The target is a DUF3558 domain-containing protein from Streptomyces.

Target sequence: MSHIRLGSPLVHISGFIAVSLALASCSSGTSEDKRDYSVPSSLCGTAMSTSALKPLLPAGKKISSRQSGSTGYVRCQVSVDGQVVLSSIIERWKPKTTLTDVAFGTYGLTSDNVKKKKENYIVADTTAVGHVTCRAKRKDGAEVFTVIRKEHGSVDVAAMEEAITKFTDAVSTSKQCTESNA

Starting binder sequence: MSAEELLRRAAKDPKVRKSFSKLQAAINALNEALRNGGGISEKQIDKMEFKVESYGREFFFATDDFVPAQ

Co-folded model of the target and the binder:
């Protein structure tokens, strides 16, 4: 019991040292400070807000991307240190295909996992789907959709909402809206 | 990795196998409906075609995940 009283000044000094060591350990161990790559301003040739992308990208040393796809859809896989962390997809569907058709029929969204639903996009925990209103309306009447999918880790709903909104807007003026064979 | 080795690894993956099975079943159902003709509405054919396309993209993405990152 008397050691508590003795600990007032000298224990506080020891406490400061222990707190300092803990702070040093925390600062040296945080992964948020280890993004050694530049956040890109495009996704496989489609312009994209760096501020919208940054929350979706993890710490790491090297970022890369790979474009893949077929007639009517283009996928951009983004990898950090060899792990795919994010995909963007631009899809063409036949006329009158709805946002709900794509989100619920193709990407497995359900009423249970949807976090936000607006007229032109739907956001779930790891996937968001957007319906593009092409600035130049396509002659074939095809509907254009965007997808952002977090392939690794978790993400805030607001960050996903910002990403799908910015990406959908970028696609509305892209070649996916202007080229007849895109 | 060679295309043969990539296909061999993908063929063992449960997600690839399931998506292929779903795609094949959807194609078979559509072909059967088109072959038999009667009693199938245009709306039902449209739903089957959408399902084939949807499962085709699911299968593509499942196999595309096996292509090495660059």

Every structure here is a prediction, and every verdict on binding is computed from those models rather than measured.

## Trial 1

Q: Binder D46 forms a salt bridge with target K94, and binder E53 rests on target W93. Binder R57 lies against the target's Y73 and W93, pairs with E91 and hydrogen-bonds to the R92 backbone. Is the D46E, E53V, R57Q variant predicted to be the better binder?

A: No, it is predicted to be far worse, and the starting design stays. The model finds no reliable placement on the target. Disturbing three neighbouring contact points at once may be too much, but no single change can be blamed.

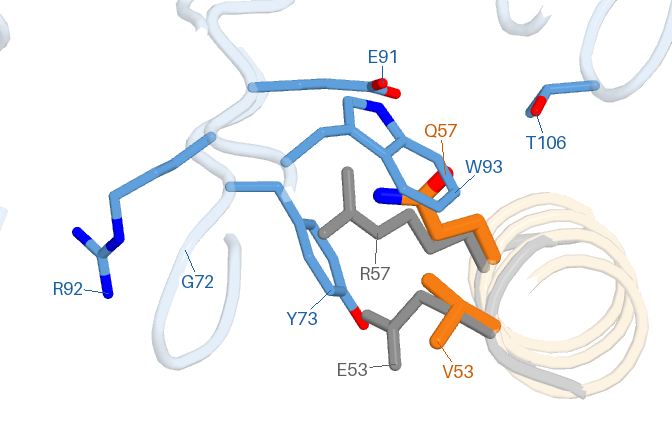
R57Q and E53V near target Y73, E91 and W93, with old side chains gray, new ones orange and target residues blue. Each close-up shows one of several predicted models, with close polar atoms joined by dashes; only those that persist from model to model count as bonds in the text.

## Trial 2

Q: Binder R35 has no lasting target contact, F60 packs against the target's S68, G69 and Y73, and P68 grazes target R66. Do R35K, F60N and P68A favour or disfavour predicted complex formation?

A: They favour it, and all three are carried forward. K35 stays off the target, N60 lightly touches target S70 and Y73, and A68 brushes target Q77 and V84. Binder F61 gains a backbone hydrogen bond to target R75, while binder D64 and V67 loosen their hold on target R66. A small polar residue may suit this hydroxyl-rich patch better than a phenyl ring, though F60N is not tested alone.

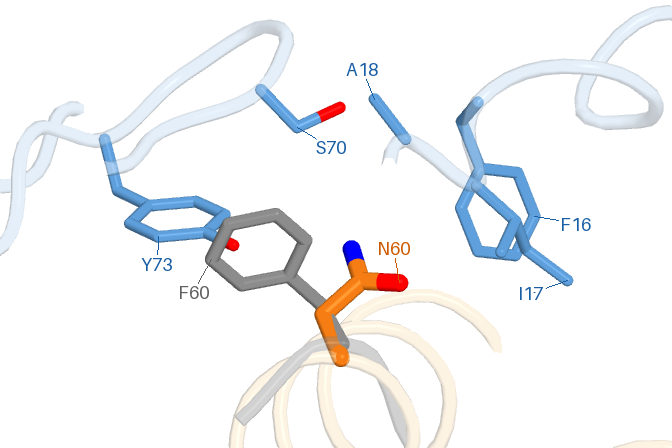
F60N beside target S70 and Y73.

## Trial 3

Q: Binder D65 forms salt bridges with target R75 and R149 and hydrogen-bonds to Q77, though it also sits near the target's like-charged E151. Binder V67 skims target R66, and F59 makes no steady contact. Where does the F59K, D65W, V67L variant land relative to the best design so far?

A: Far below it in the prediction, with no dependable bound arrangement, so the changes are dropped. D65W is a plausible cause, since a bulky neutral ring cannot replace a carboxylate's pairing with arginines.

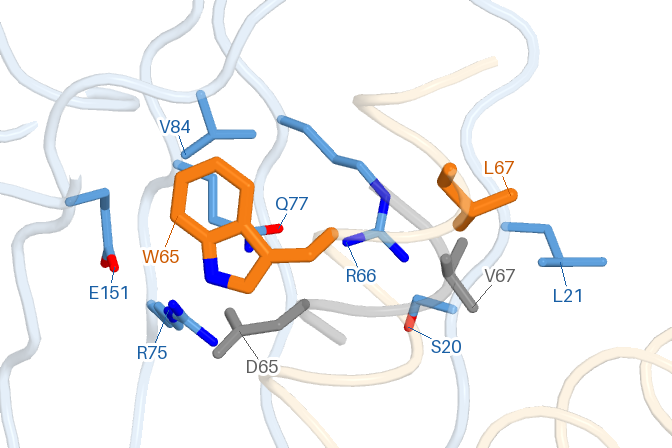
D65W and V67L near target R66, R75 and Q77.

## Trial 4

Q: Binder L30 has no regular target contact, E53 leans on target W93, and D64 hydrogen-bonds to target S68 and pairs with R75. Is the L30Y, E53W, D64S variant expected to bind better?

A: No, it is predicted to be far worse and is set aside. The model cannot settle on a complex. Serine lacks the charge to pair with target R75, and tryptophan may crowd target W93, but these effects cannot be separated.

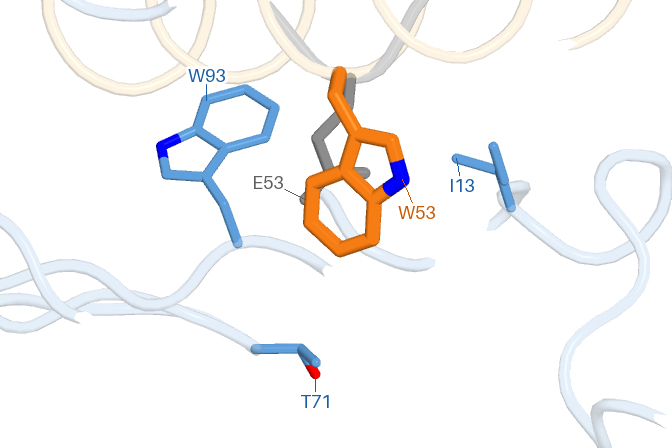
E53W near target T71 and W93.

## Trial 5

Q: Binder E49 forms a salt bridge with target K94, and R57 engages the target's E91, R92 backbone and W93. Binder D65 bonds with target R75, R149 and Q77. Is predicted complex formation favoured or disfavoured by E49I, R57M and D65W?

A: It is strongly disfavoured, and none of the changes is kept. No convincing docked position emerges. Three charged residues along the binding helix become hydrophobic together, which probably leaves too little to match the target's charges.

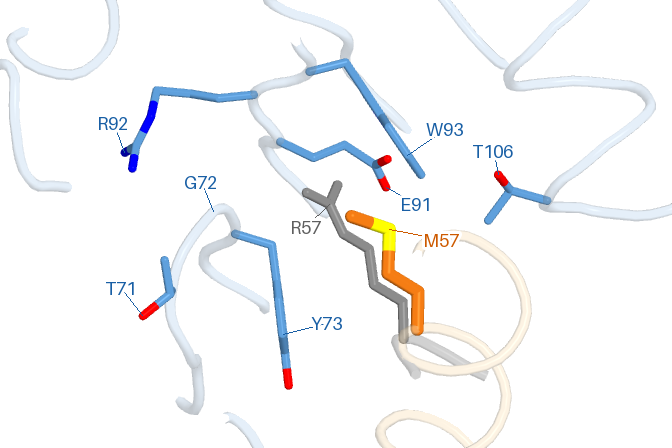
R57M near target Y73, E91 and W93.

## Trial 6

Q: Binder E49 pairs with target K94, and R57 with target E91. Binder S54 nestles against target T106, hydrogen-bonding to it and to the G105 backbone. How does the E49F, S54Y, R57Y variant rank against the best design so far?

A: It is predicted to fall far below, without a trustworthy binding mode, and is discarded. Three aromatic rings replace two charges and a small hydroxyl. The close approach to target G105 and T106 may leave no room for tyrosine at binder position 54.

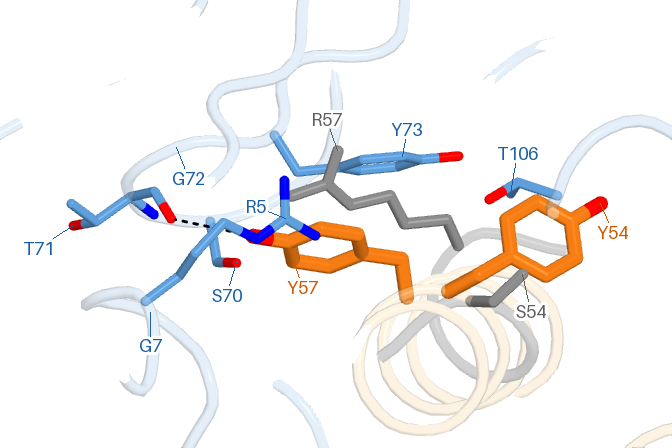
R57Y and S54Y near target Y73 and T106.

## Trial 7

Q: Binder E53 rests on target W93. Binder F61 packs among the target's Y73, R75, I89 and Y107, with a backbone hydrogen bond to R75. Do E53Q and F61I make a better predicted binder?

A: Yes, and both are carried forward. Q53 stays on target W93 and hydrogen-bonds to the target's R92 backbone, a bond that binder R57 gives up. I61 keeps the backbone bond and packs against target I89, while binder D64 gains a hydrogen bond to target Y73. Glutamine can donate a hydrogen bond where glutamate cannot, and the smaller isoleucine may let the helix seat better. Either could explain the gain.

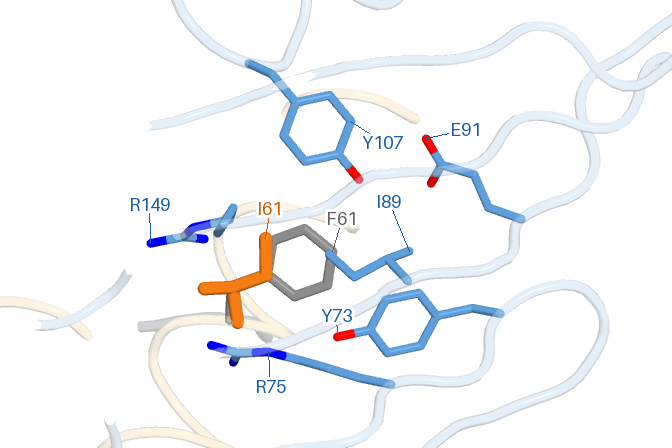
F61I among target Y73, R75, I89 and Y107.

## Trial 8

Q: Binder R57 now lies against target Y73 and T106 and forms a salt bridge with E91. Binder E58 and T63 have no steady target contacts. Is complex formation predicted to be helped or hindered by R57V, E58L and T63S?

A: It is helped, and all three join the best design so far. V57 packs against target E91 and T106, L58 grazes target T106, and S63 stays clear. Binder I61 also reaches target Y107. The salt bridge to E91 is thus dispensable in this setting. Compact nonpolar packing around T106 may compensate, although the credit belongs to the set.

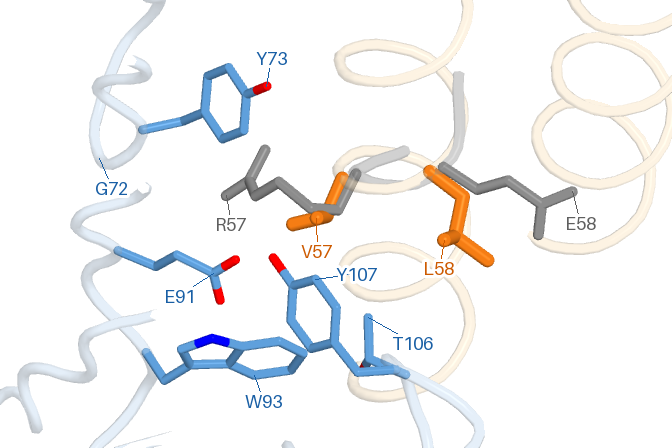
R57V and E58L near target E91, T106 and Y107.

## Trial 9

Q: Binder F50 sits against the target's W93, D101 and G105. Binder S54 touches and hydrogen-bonds to target T106, which binder L58 just reaches. Where do F50W, S54Y and L58I place the design relative to the best so far?

A: Far below it in predicted binding, so they are not kept. The model gives no reliable complex. As in trial 6, tyrosine replaces the closely fitted serine, and here a neighbouring ring also grows. Crowding against the target helix bearing G105 and T106 is a reasonable guess.

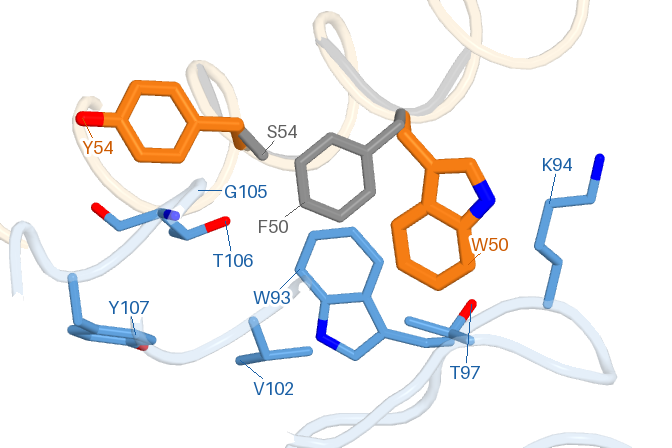
F50W and S54Y near target W93, G105 and T106.

## Trial 10

Q: Binder D46 makes a salt bridge with target K94, and F50 contacts target W93, D101 and G105. Is the D46N, F50W variant predicted to bind better?

A: No, far worse, and it is dropped. N46 retains only a hydrogen bond to target K94. W50 touches the same residues as F50, but the binder shifts position. The lost charge, the larger ring or both may be responsible.

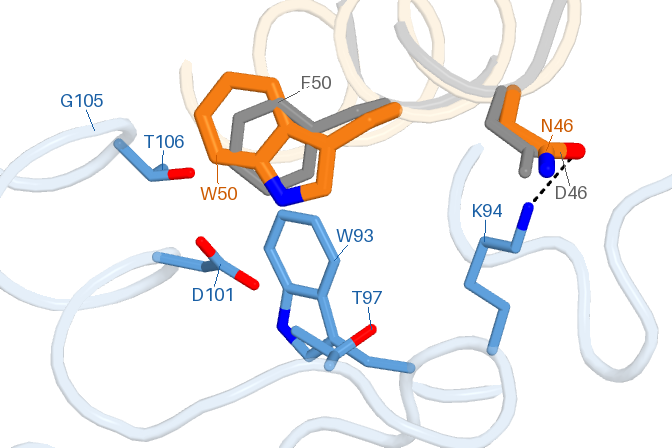
F50W and D46N near target W93, K94 and D101.

## Trial 11

Q: Binder L58 lightly touches target T106. Binder N60 now hydrogen-bonds to target S70 and rests on Y73. Do L58S and N60I favour or disfavour the modelled complex?

A: They strongly disfavour it and are left behind. S58 still grazes target T106 and I60 still meets target Y73, but the bond to S70 disappears. So do the hydrogen bonds from binder I61 to target R75 and from binder D64 to target Y73. Together with trial 2, this suggests that position 60 suits a polar side chain, though L58S may contribute.

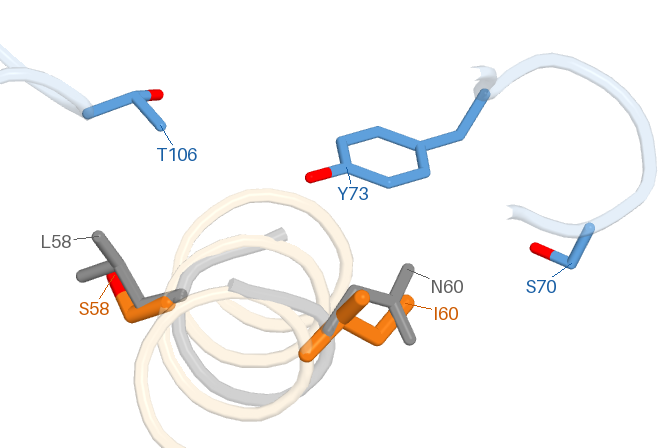
N60I and L58S near target S70, Y73 and T106.

## Trial 12

Q: Binder I27, L34 and F59 make no steady contact with the target. Where does the I27T, L34R, F59Y variant land against the best design so far?

A: On par in the prediction, and it is not adopted. The new residues also stay off the target, which probably explains the similar result.

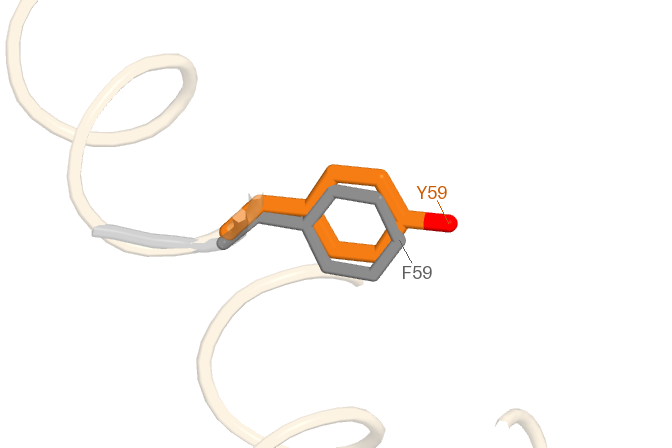
F59Y, with no target residue close enough to be drawn.

## Trial 13

Q: Binder N31, in the second helix, and K47, in the third, have no lasting target contacts. Is the N31S, K47R variant the better predicted binder?

A: No, it is predicted to be comparable, and the best design so far stands. The binder shifts position, but neither new residue engages the target. Both changes are chemically mild.

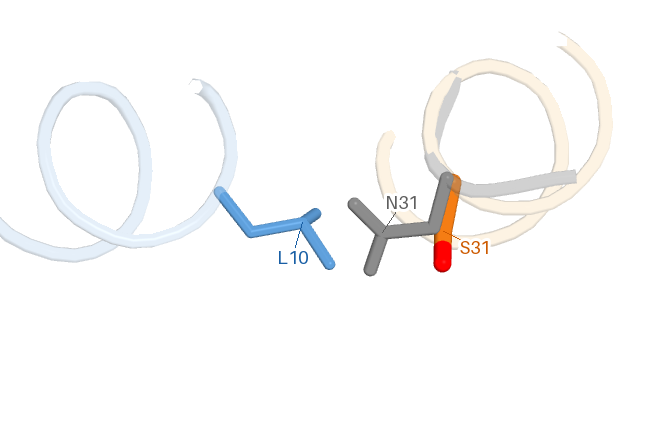
N31S with target L10.

## Trial 14

Q: Neither L7, in the binder's first helix, nor its N31 regularly touches the target. Is predicted complex formation favoured or disfavoured by L7A and N31S?

A: Neither; it is about the same, and the changes are not kept. A7 and S31 form no steady contacts, so shortening these side chains appears to leave the interface alone.

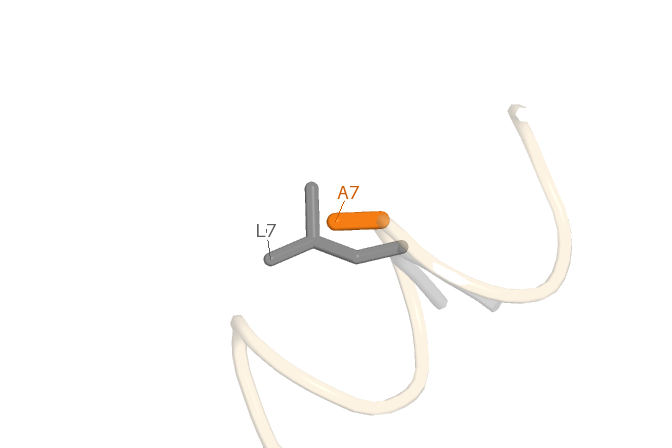
L7A, with no target residue near enough to show.

## Trial 15

Q: Binder I45 and M48 belong to the binding helix but have no consistent target contact. Where does the I45M, M48L variant stand relative to the best design so far?

A: Level with it in the prediction, so nothing is carried forward. M45 and L48 remain hydrophobic and gain no target partner, likely preserving the helix's binding face.

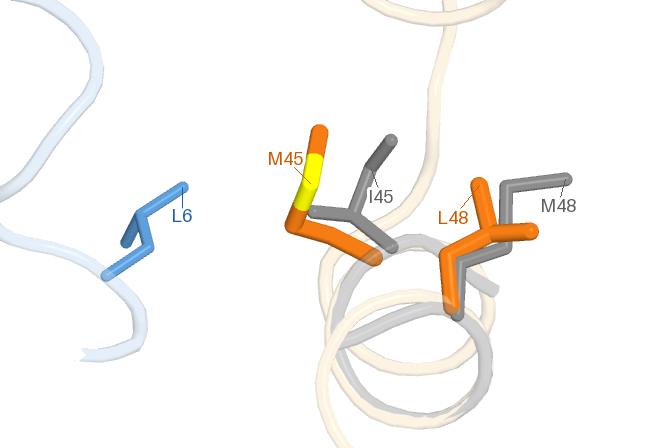
I45M and M48L with target L6.

## Trial 16

Q: Binder K12 and I27, in the first and second helices, lack steady target contacts. Are K12Q and I27T predicted to improve binding?

A: No, the prediction is comparable, and they are not retained. Q12 and T27 also sit outside the interface, which likely accounts for the lack of effect.

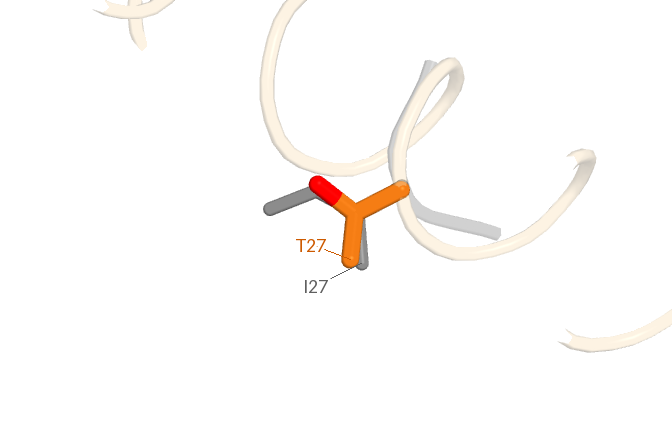
I27T, with no target residue within drawing range.

## What this target wants

The best design overall comes from trial 8 and carries R35K, E53Q, R57V, E58L, F60N, F61I, T63S and P68A. It is predicted to bind far better than the start, with a confidently modelled interface.

Final binder sequence: MSAEELLRRAAKDPKVRKSFSKLQAAINALNEALKNGGGISEKQIDKMEFKVQSYGVLFNIASDDFVAAQ

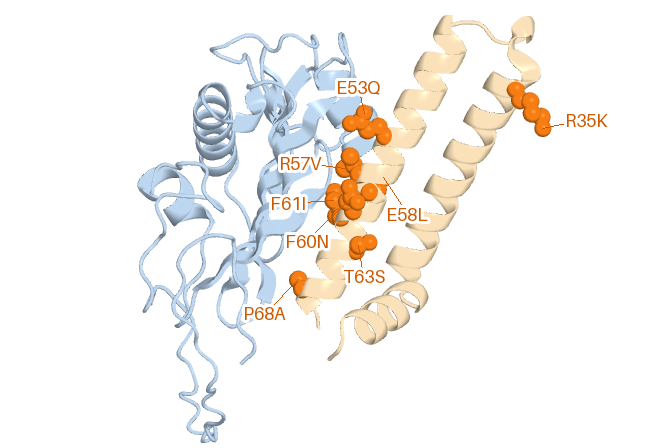
The final complex, with the target pale blue, the binder pale orange and side chains that differ from the start shown as orange spheres.

The predictions favour a single binding helix, the binder's third, with acidic residues at both ends of its contact face. Binder D46 and E49 pair with target K94. Binder D64 and D65 pair with target R75, with D64 also hydrogen-bonding to target S68 and Y73, and D65 to target Q77.

Between them, the models favour moderately sized nonpolar side chains: binder F50 on target W93, D101 and G105, binder V57 on target E91 and T106, and binder I61 on target Y73, I89 and Y107. Further along, binder V67 rests on target R66. Neutral polar residues supply hydrogen bonds, from binder Q53 to the target's R92 backbone, binder S54 to target T106 and binder N60 to target S70.

The predictions argue against neutralising the four acids, putting larger aromatic rings at binder positions 50, 53, 54, 57 or 65, or making position 60 hydrophobic. Changes confined to positions off the interface make little predicted difference. Because every trial combines changes, these preferences are inferences from groups rather than proof for any one residue.